The target is the toxin HicA from Campylobacterales, possibly a single domain of the protein. Its binding site comprises strand residues, a short loop and an adjacent helix, and the binder is an antibody Fv.

Target sequence: MASKDKLLKRIQNNPKAVSFADLQKLLEYNGFVLDRVKGSHHTFYKGDITFTIPYRKPVKEIYVKIALKFIQGDNQ

Starting design: VH: EVQLQQSGPELVKPGASVKMSCKASGYIFTFWLIHWVKQKPGQGLEWIGFIRILDGITKYNEKFKGKATLTSDKSSSTAYMELSSLTSKDSAVYYCARAYTAIGGLAYWGQGTTLTVSS VL: DVLMTQTPLSLPVSLGDQASISCRSSQSVLDKNGNNFLEWYLQKPGQSPKLLIYKASNRLSGVPDRFSGSGSGTDFTLKISRVEAEDLGVYYCFQNFNYTGTFGGGTKLEIK

A model of the two together, with the target as the first chain:
Amino acid sequence: MASKDKLLKRIQNNPKAVSFADLQKLLEYNGFVLDRVKGSHHTFYKGDITFTIPYRKPVKEIYVKIALKFIQGDNQ
Amino acid sequence: EVQLQQSGPELVKPGASVKMSCKASGYIFTFWLIHWVKQKPGQGLEWIGFIRILDGITKYNEKFKGKATLTSDKSSSTAYMELSSLTSKDSAVYYCARAYTAIGGLAYWGQGTTLTVSS
Amino acid sequence: DVLMTQTPLSLPVSLGDQASISCRSSQSVLDKNGNNFLEWYLQKPGQSPKLLIYKASNRLSGVPDRFSGSGSGTDFTLKISRVEAEDLGVYYCFQNFNYTGTFGGGTKLEIK
């Protein structure tokens, strides 16, 4: 979808300035499910992968890059 | 690099229990499931189950419910499998494995732990 | 339970032959997103299994392009276009749909 592709490109182009809401949308578009929240920590899963992202404005770049790696690993 | 290092061979008597280990390195241990697989001598592969490391949730092949118990220790990056009420049918090589992607593809395997159950 | 039927059980070949191995599941392993939860492994004597193909047709990095996977739903095939000595061993298909795995019975690829 065009909106999925626009979101992905925006995040790839500027991983230091990603809102938590946008990262969550990207993950959900790619089949991740928010499993639980404990404090600031939001745990997502898809199949064999589970990983936790601390809420922050903006999200720390390291977590954005990890999410991109998980999303793009099968499509590159 | 992702590595799974398994504990050494075990020789045990029928009726005993055994606990073998699978030490992970080269990745974030809590981000992935660990699968376990059985192979009897000269026979095929059987999937035992998995453990979700983050929270300890397990899923078992029905054949191994009551036989296998999967656990882990996050601080040592080690997964464990305990086999109970051992018989000669439990003699096998046991592997731990991790997937390549969310969709699967067990690309990373331990070297196997040989279990011999002998009276 | 998803049953995996793998044929043939033994496949004698000459080096350079094409080889074809079939795997059939009792239930579809295709999800609603179009992903087939079907994998192919090679196991050589004394070694751990080695992943060759995931998602029915995706070669793992480093696997030669003479290996190809095809099929969807319930019927899957692994082809080796020109068998080399390093390809000999036992091949397994594996399904992992809905968090429950099942291996096929194996196919031994061996020299005639």

Every structure and binding outcome here comes from computation, and none from measurement. Antibody residues are marked HC (heavy chain) or LC (light chain) and numbered sequentially along each chain; unmarked residues belong to the target. Each variant is built on and compared with the reference, the best design so far, initially the starting design.

The first variant is HC p.Arg52Glu + HC p.Ala99Ile. HC Arg52, in CDR-H2, forms a salt bridge with Asp35, rests on Thr50 and lies near the like-charged Arg36, while HC Ala99, in CDR-H3, packs against Asp48. Predicted affinity decreases sharply, and the variant has no reliable pose. Glutamate may repel Asp35, and isoleucine may crowd Asp48.

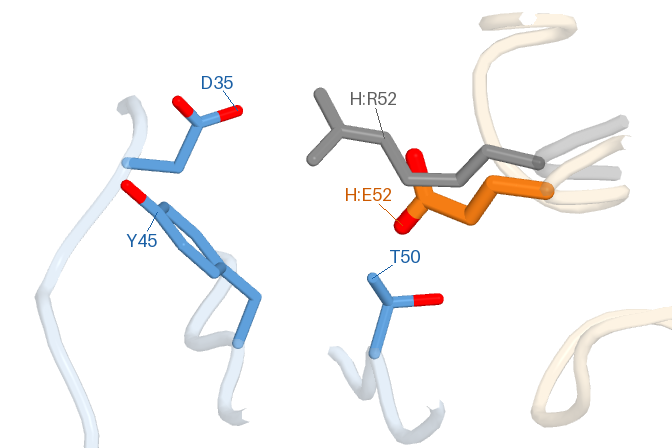
HC p.Arg52Glu overlaid on the reference pose near Asp35, Tyr45 and Thr50, with the old side chain gray, the new one orange and target residues blue. The close-ups each come from a single predicted structure, whose polar contacts are dashed; the text goes by what most predictions agree on, which may be fewer bonds.

HC p.Arg52Lys + HC p.Ala99Asp changes the same neighbors of Asp35 and Asp48. The predicted effect is strongly negative, with no dependable binding geometry. Since lysine keeps the positive charge, a plausible cause is the new carboxylate beside Asp48, although the loss of arginine may also matter.

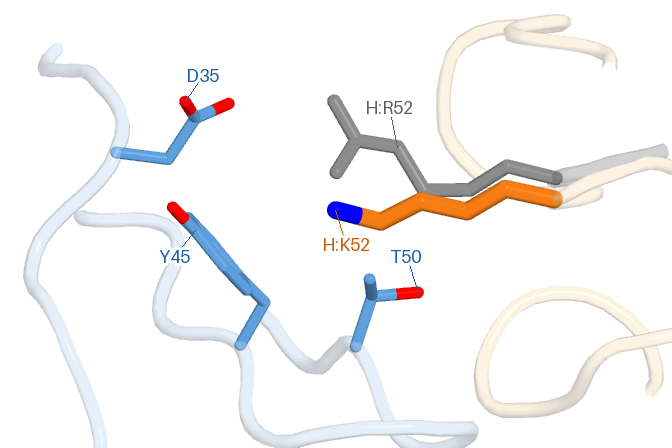
HC p.Arg52Lys overlaid on the reference pose, with Asp35, Tyr45 and Thr50.

HC p.Arg52Ile + HC p.Asp55Trp replaces the partner of Asp35 along with a CDR-H2 aspartate that sits near Asp35 and pairs with Arg36. This variant is predicted to bind far worse and cannot be placed confidently. Neither hydrophobic side chain can form a salt bridge, probably a poor match for this charged patch.

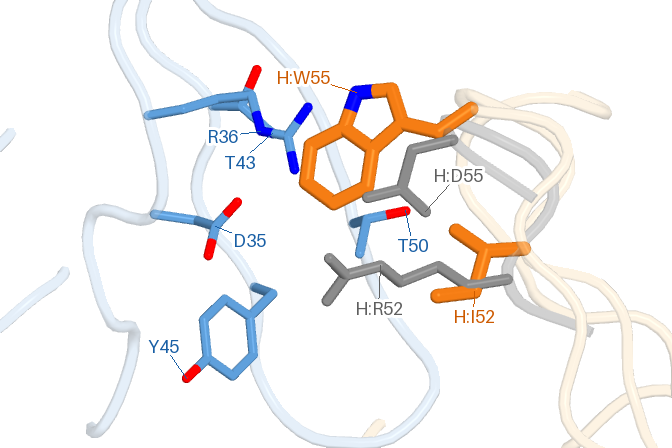
HC p.Arg52Ile + HC p.Asp55Trp, with Asp35, Arg36, Tyr45 and Thr50.

In HC p.Leu54Asp + HC p.Asp55Gly, the outgoing CDR-H2 leucine packs on Thr50 and the outgoing aspartate pairs with Arg36. The modelled interaction gets stronger, and the variant becomes the reference. HC Asp54 takes over the Arg36 salt bridge while still touching Thr50; HC Gly55 makes no lasting contact. HC Arg52 gains hydrogen bonds to Thr50 and the Gly47 backbone, and the HC Ala102 backbone bonds to Asp74. The negative charge appears better placed at HC position 54.

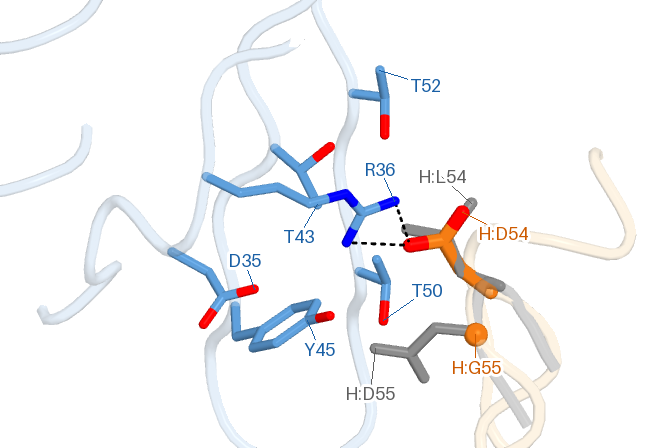
HC p.Leu54Asp + HC p.Asp55Gly, with Asp35, Arg36, Tyr45 and Thr50.

HC p.Asp54Ser + HC p.Ala102Arg alters that salt-bridging aspartate and a CDR-H3 alanine that lies against Lys46 and Ile49, with backbone bonds to Asp48 and Asp74. A large decrease in predicted affinity follows, and the pose is uncertain. Serine cannot supply the charge for Arg36, and arginine may be too large and too positive beside Lys46.

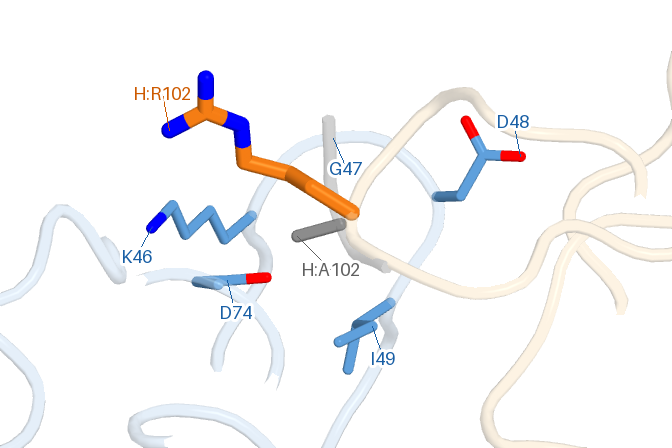
HC p.Ala102Arg overlaid on the reference pose, with Lys46, Asp48, Ile49 and Asp74.

HC p.Thr30Ile + HC p.Phe31Leu falls in CDR-H1. The threonine only grazes Thr50, whereas the phenylalanine bonds to it backbone to backbone and packs against Thr50, Phe51 and Phe70. The predicted effect is negative. HC Ile30 stays peripheral, and HC Leu31 keeps the backbone bond and both aromatic neighbors but loses the Thr50 packing. Hydrogen bonds from HC Arg52 to Gly47 and LC Asn58 to Gln76 also disappear. Leucine probably covers this surface less well than a ring.

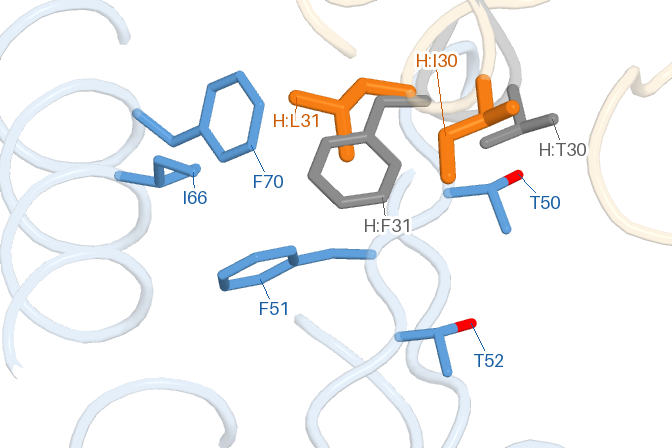
HC p.Thr30Ile + HC p.Phe31Leu, with Thr50, Phe51, Ile66 and Phe70.

HC p.Phe31Ile + LC p.Tyr99Glu changes the same ring and a CDR-L3 tyrosine that rests on Gly47 and hydrogen-bonds to its backbone. The modelled interaction gets weaker. HC Ile31 retains the backbone bond but packs only on Phe70, and LC Glu99 has no stable contact. Reduced packing and an acid near Asp48 could both contribute.

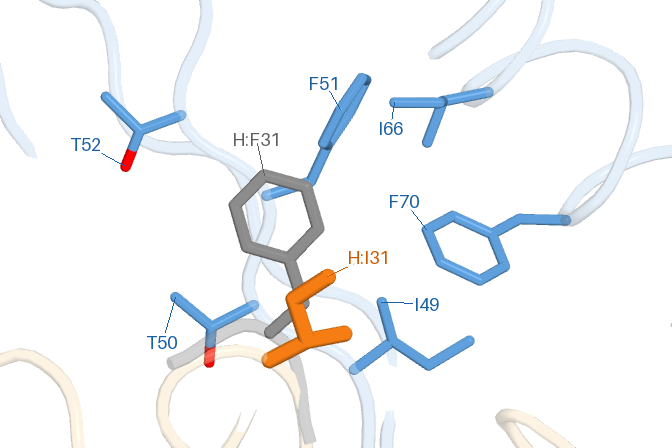
HC p.Phe31Ile, with Thr50, Phe51, Ile66 and Phe70.

HC p.Gly55Asp + HC p.Ala102Ser replaces the contact-free glycine and the alanine beside Lys46 and Ile49. Predicted affinity increases, and both mutations enter the reference. HC Ser102 preserves the alanine's contacts and adds a hydrogen bond to Asp74. The restored HC Asp55 now bonds to Tyr45, as does HC Asp54, and LC Tyr54 bonds to Gln76, although HC Arg52 loses its bonds to Gly47 and Thr50. Added polar contacts with little extra bulk likely explain the gain, which also suggests that HC Asp55 was not itself a liability earlier.

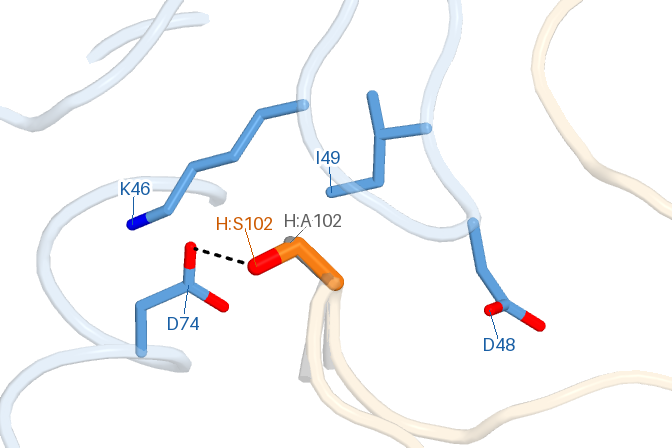
HC p.Ala102Ser, with Lys46, Asp48, Ile49 and Asp74.

HC p.Thr101Tyr + LC p.Lys55Tyr involves a CDR-H3 threonine in light contact with Asp48, Gly73 and Asp74, and a CDR-L2 lysine bonded to the Asp74 backbone. The variant is predicted to bind much worse, and no convincing pose emerges. The rings may not fit here, and losing a positive charge near Asp74 could add to the cost.

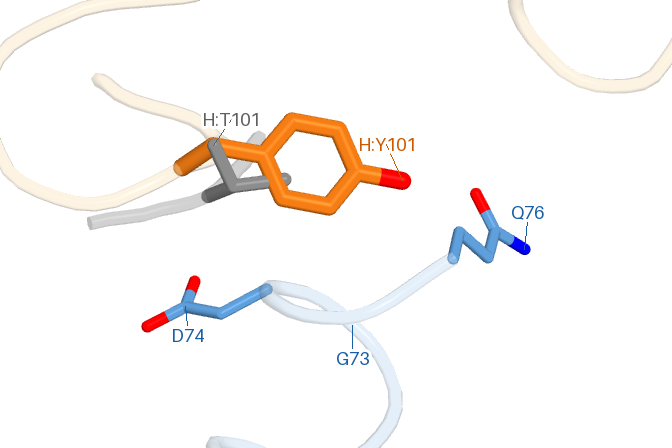
HC p.Thr101Tyr overlaid on the reference pose, with Gly73, Asp74 and Gln76.

HC p.Arg52Lys + HC p.Asp54Gln exchanges the arginine, now packed on Tyr45, and the aspartate that engages Arg36, Tyr45 and Thr50. Predicted affinity decreases. Both new residues merely pack on Thr50, and the bonds from HC Asp55 to Tyr45 and LC Tyr54 to Gln76 are lost. Neutral glutamine cannot replace the salt bridge, a likely contributor alongside the lost Tyr45 contacts.

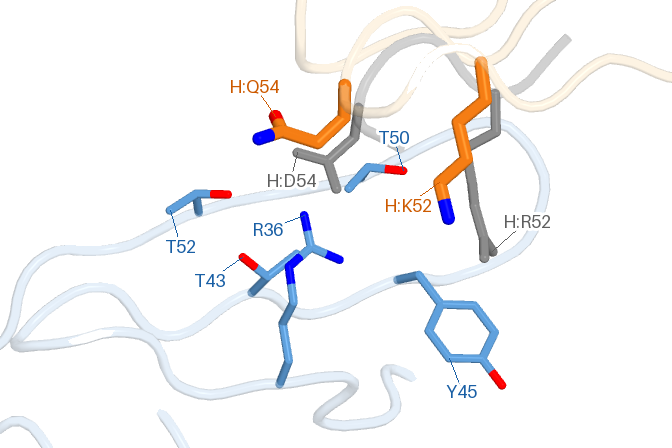
HC p.Arg52Lys + HC p.Asp54Gln, with Arg36, Tyr45 and Thr50.

In HC p.Ser102Asn + LC p.Tyr99Met, the original serine bonds to Asp48 and Asp74, and the tyrosine to Gly47. The modelled interaction gets much weaker. HC Asn102 still touches Lys46 and Ile49 and bonds to Asp74, but its backbone bonds to Asp48 and Asp74 are gone. LC Met99 lies on Gly47 without a hydrogen bond, and LC Tyr54 releases Gln76. The larger asparagine may push the CDR-H3 backbone out of position.

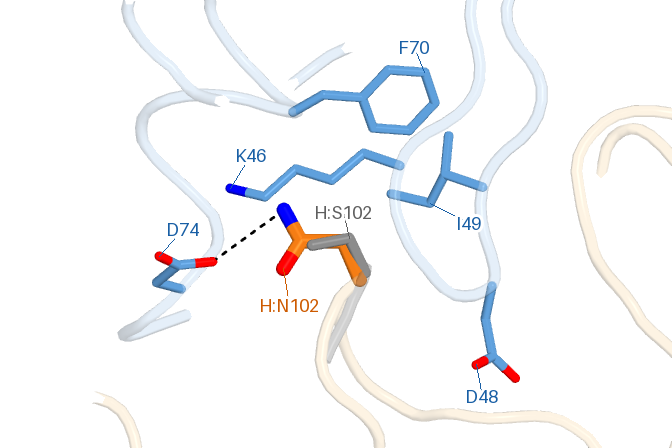
HC p.Ser102Asn, with Lys46, Asp48, Ile49 and Asp74.

HC p.Phe31Tyr + LC p.Tyr99Arg modifies the ring that here contacts Thr50, Phe51, Ile66 and Phe70, together with the tyrosine on Gly47. The predicted effect is positive, making this variant the reference. HC Tyr31 keeps the backbone bond and all the packing except that on Ile66. LC Arg99 stays against Gly47 and trades the hydrogen bond for a salt bridge with Asp48. That charge pair is the likelier source of the gain, though it is not tested alone.

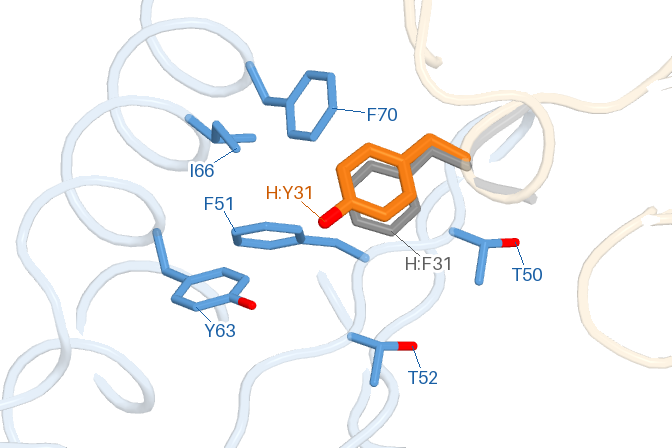
HC p.Phe31Tyr, with Thr50, Phe51, Tyr63, Ile66 and Phe70.

HC p.Tyr31Phe + HC p.Tyr100Asn removes the hydroxyl from the ring on Thr50, Phe51 and Phe70 and replaces a CDR-H3 tyrosine that brushes Gln76. Predicted affinity is essentially unchanged, so the reference stands. HC Phe31 retains the contacts and adds Thr52, while HC Asn100 makes no consistent contact. Unless the mutations offset each other, neither the hydroxyl nor the HC Tyr100 ring contributes much.

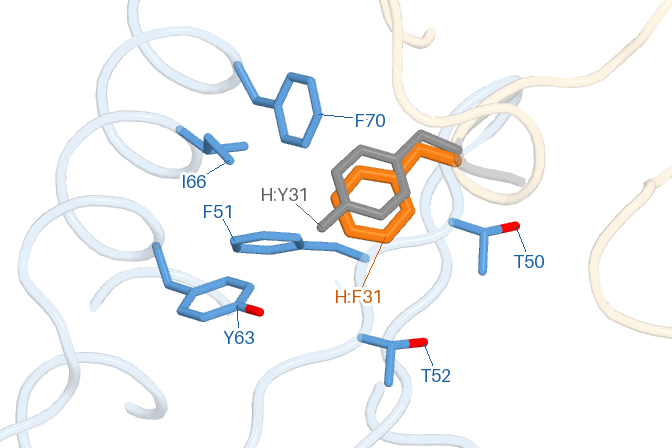
HC p.Tyr31Phe, with Thr50, Phe51, Thr52 and Phe70.

HC p.Asp54Leu + LC p.Arg99Tyr returns the partners of Arg36 and Asp48 to their starting identities. The variant is predicted to bind worse. HC Leu54 touches only Thr43, and LC Tyr99 recovers its Gly47 bond. HC Arg52 leaves Tyr45 to pair with Asp35, and HC Asp55 loses its Tyr45 bond. The recovered contacts apparently do not compensate for the lost salt bridges and Tyr45 interactions.

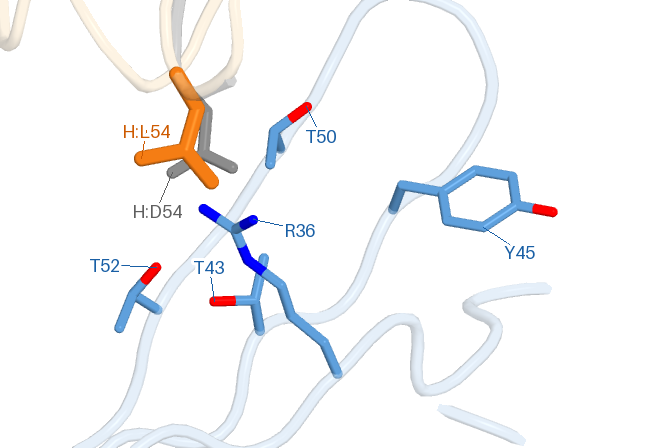
HC p.Asp54Leu, with Arg36, Thr43, Tyr45 and Thr50.

HC p.Asp54Met + HC p.Ser102Lys replaces the aspartate paired with Arg36 and the serine set against Lys46, Ile49 and the Asp48 backbone. Predicted affinity decreases steeply, leaving no trustworthy pose. As with the earlier serine and arginine at these positions, the likely causes are a missing salt bridge and a long cation beside Lys46.

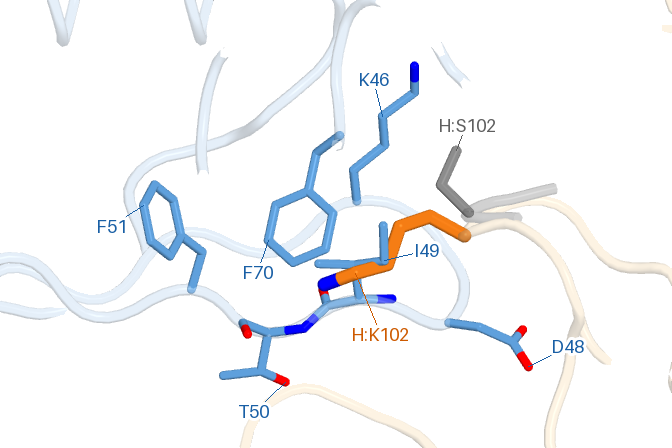
HC p.Ser102Lys overlaid on the reference pose, with Lys46, Asp48 and Ile49.

The best design overall is therefore the reference established by HC p.Phe31Tyr + LC p.Tyr99Arg. It differs from the start by HC p.Phe31Tyr + HC p.Leu54Asp + HC p.Ala102Ser + LC p.Tyr99Arg, has a confidently modelled interface and is predicted to bind far better than the starting design.

Final design: VH: EVQLQQSGPELVKPGASVKMSCKASGYIFTYWLIHWVKQKPGQGLEWIGFIRIDDGITKYNEKFKGKATLTSDKSSSTAYMELSSLTSKDSAVYYCARAYTSIGGLAYWGQGTTLTVSS VL: DVLMTQTPLSLPVSLGDQASISCRSSQSVLDKNGNNFLEWYLQKPGQSPKLLIYKASNRLSGVPDRFSGSGSGTDFTLKISRVEAEDLGVYYCFQNFNRTGTFGGGTKLEIK

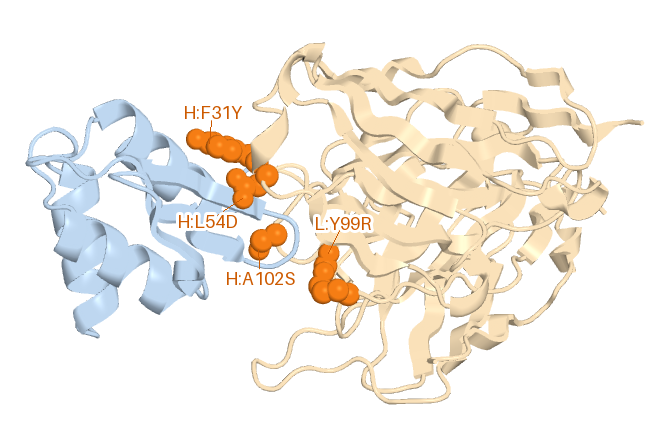
The whole final complex, with the target pale blue, the binder pale orange and side chains that differ from the start as orange spheres.

Because mutations are tested in pairs, preferences at single positions remain inferences. The predictions favor a binder that surrounds Asp48, with backbone bonds from HC Leu33 and HC Ser102, a hydrogen bond from HC His35, packing from a small HC Ala99 and a positive charge at LC position 99. They favor an aromatic ring, phenylalanine or tyrosine, at HC position 31, bonded through its backbone to Thr50 and lying on Phe51 and Phe70, while the unvaried HC Trp32 covers Ile49 and Phe70. In CDR-H2, they favor aspartate at HC position 54 for Arg36, with HC Arg52 and HC Asp55 engaging Tyr45. HC position 102 appears to need a small residue, serine or alanine.

The modelled outcomes argue against aliphatic residues at HC position 31, neutral ones at HC position 54, replacement of HC Arg52, larger side chains at HC positions 99 and 102, acids near Asp48, and tyrosines introduced together at HC position 101 and LC position 55.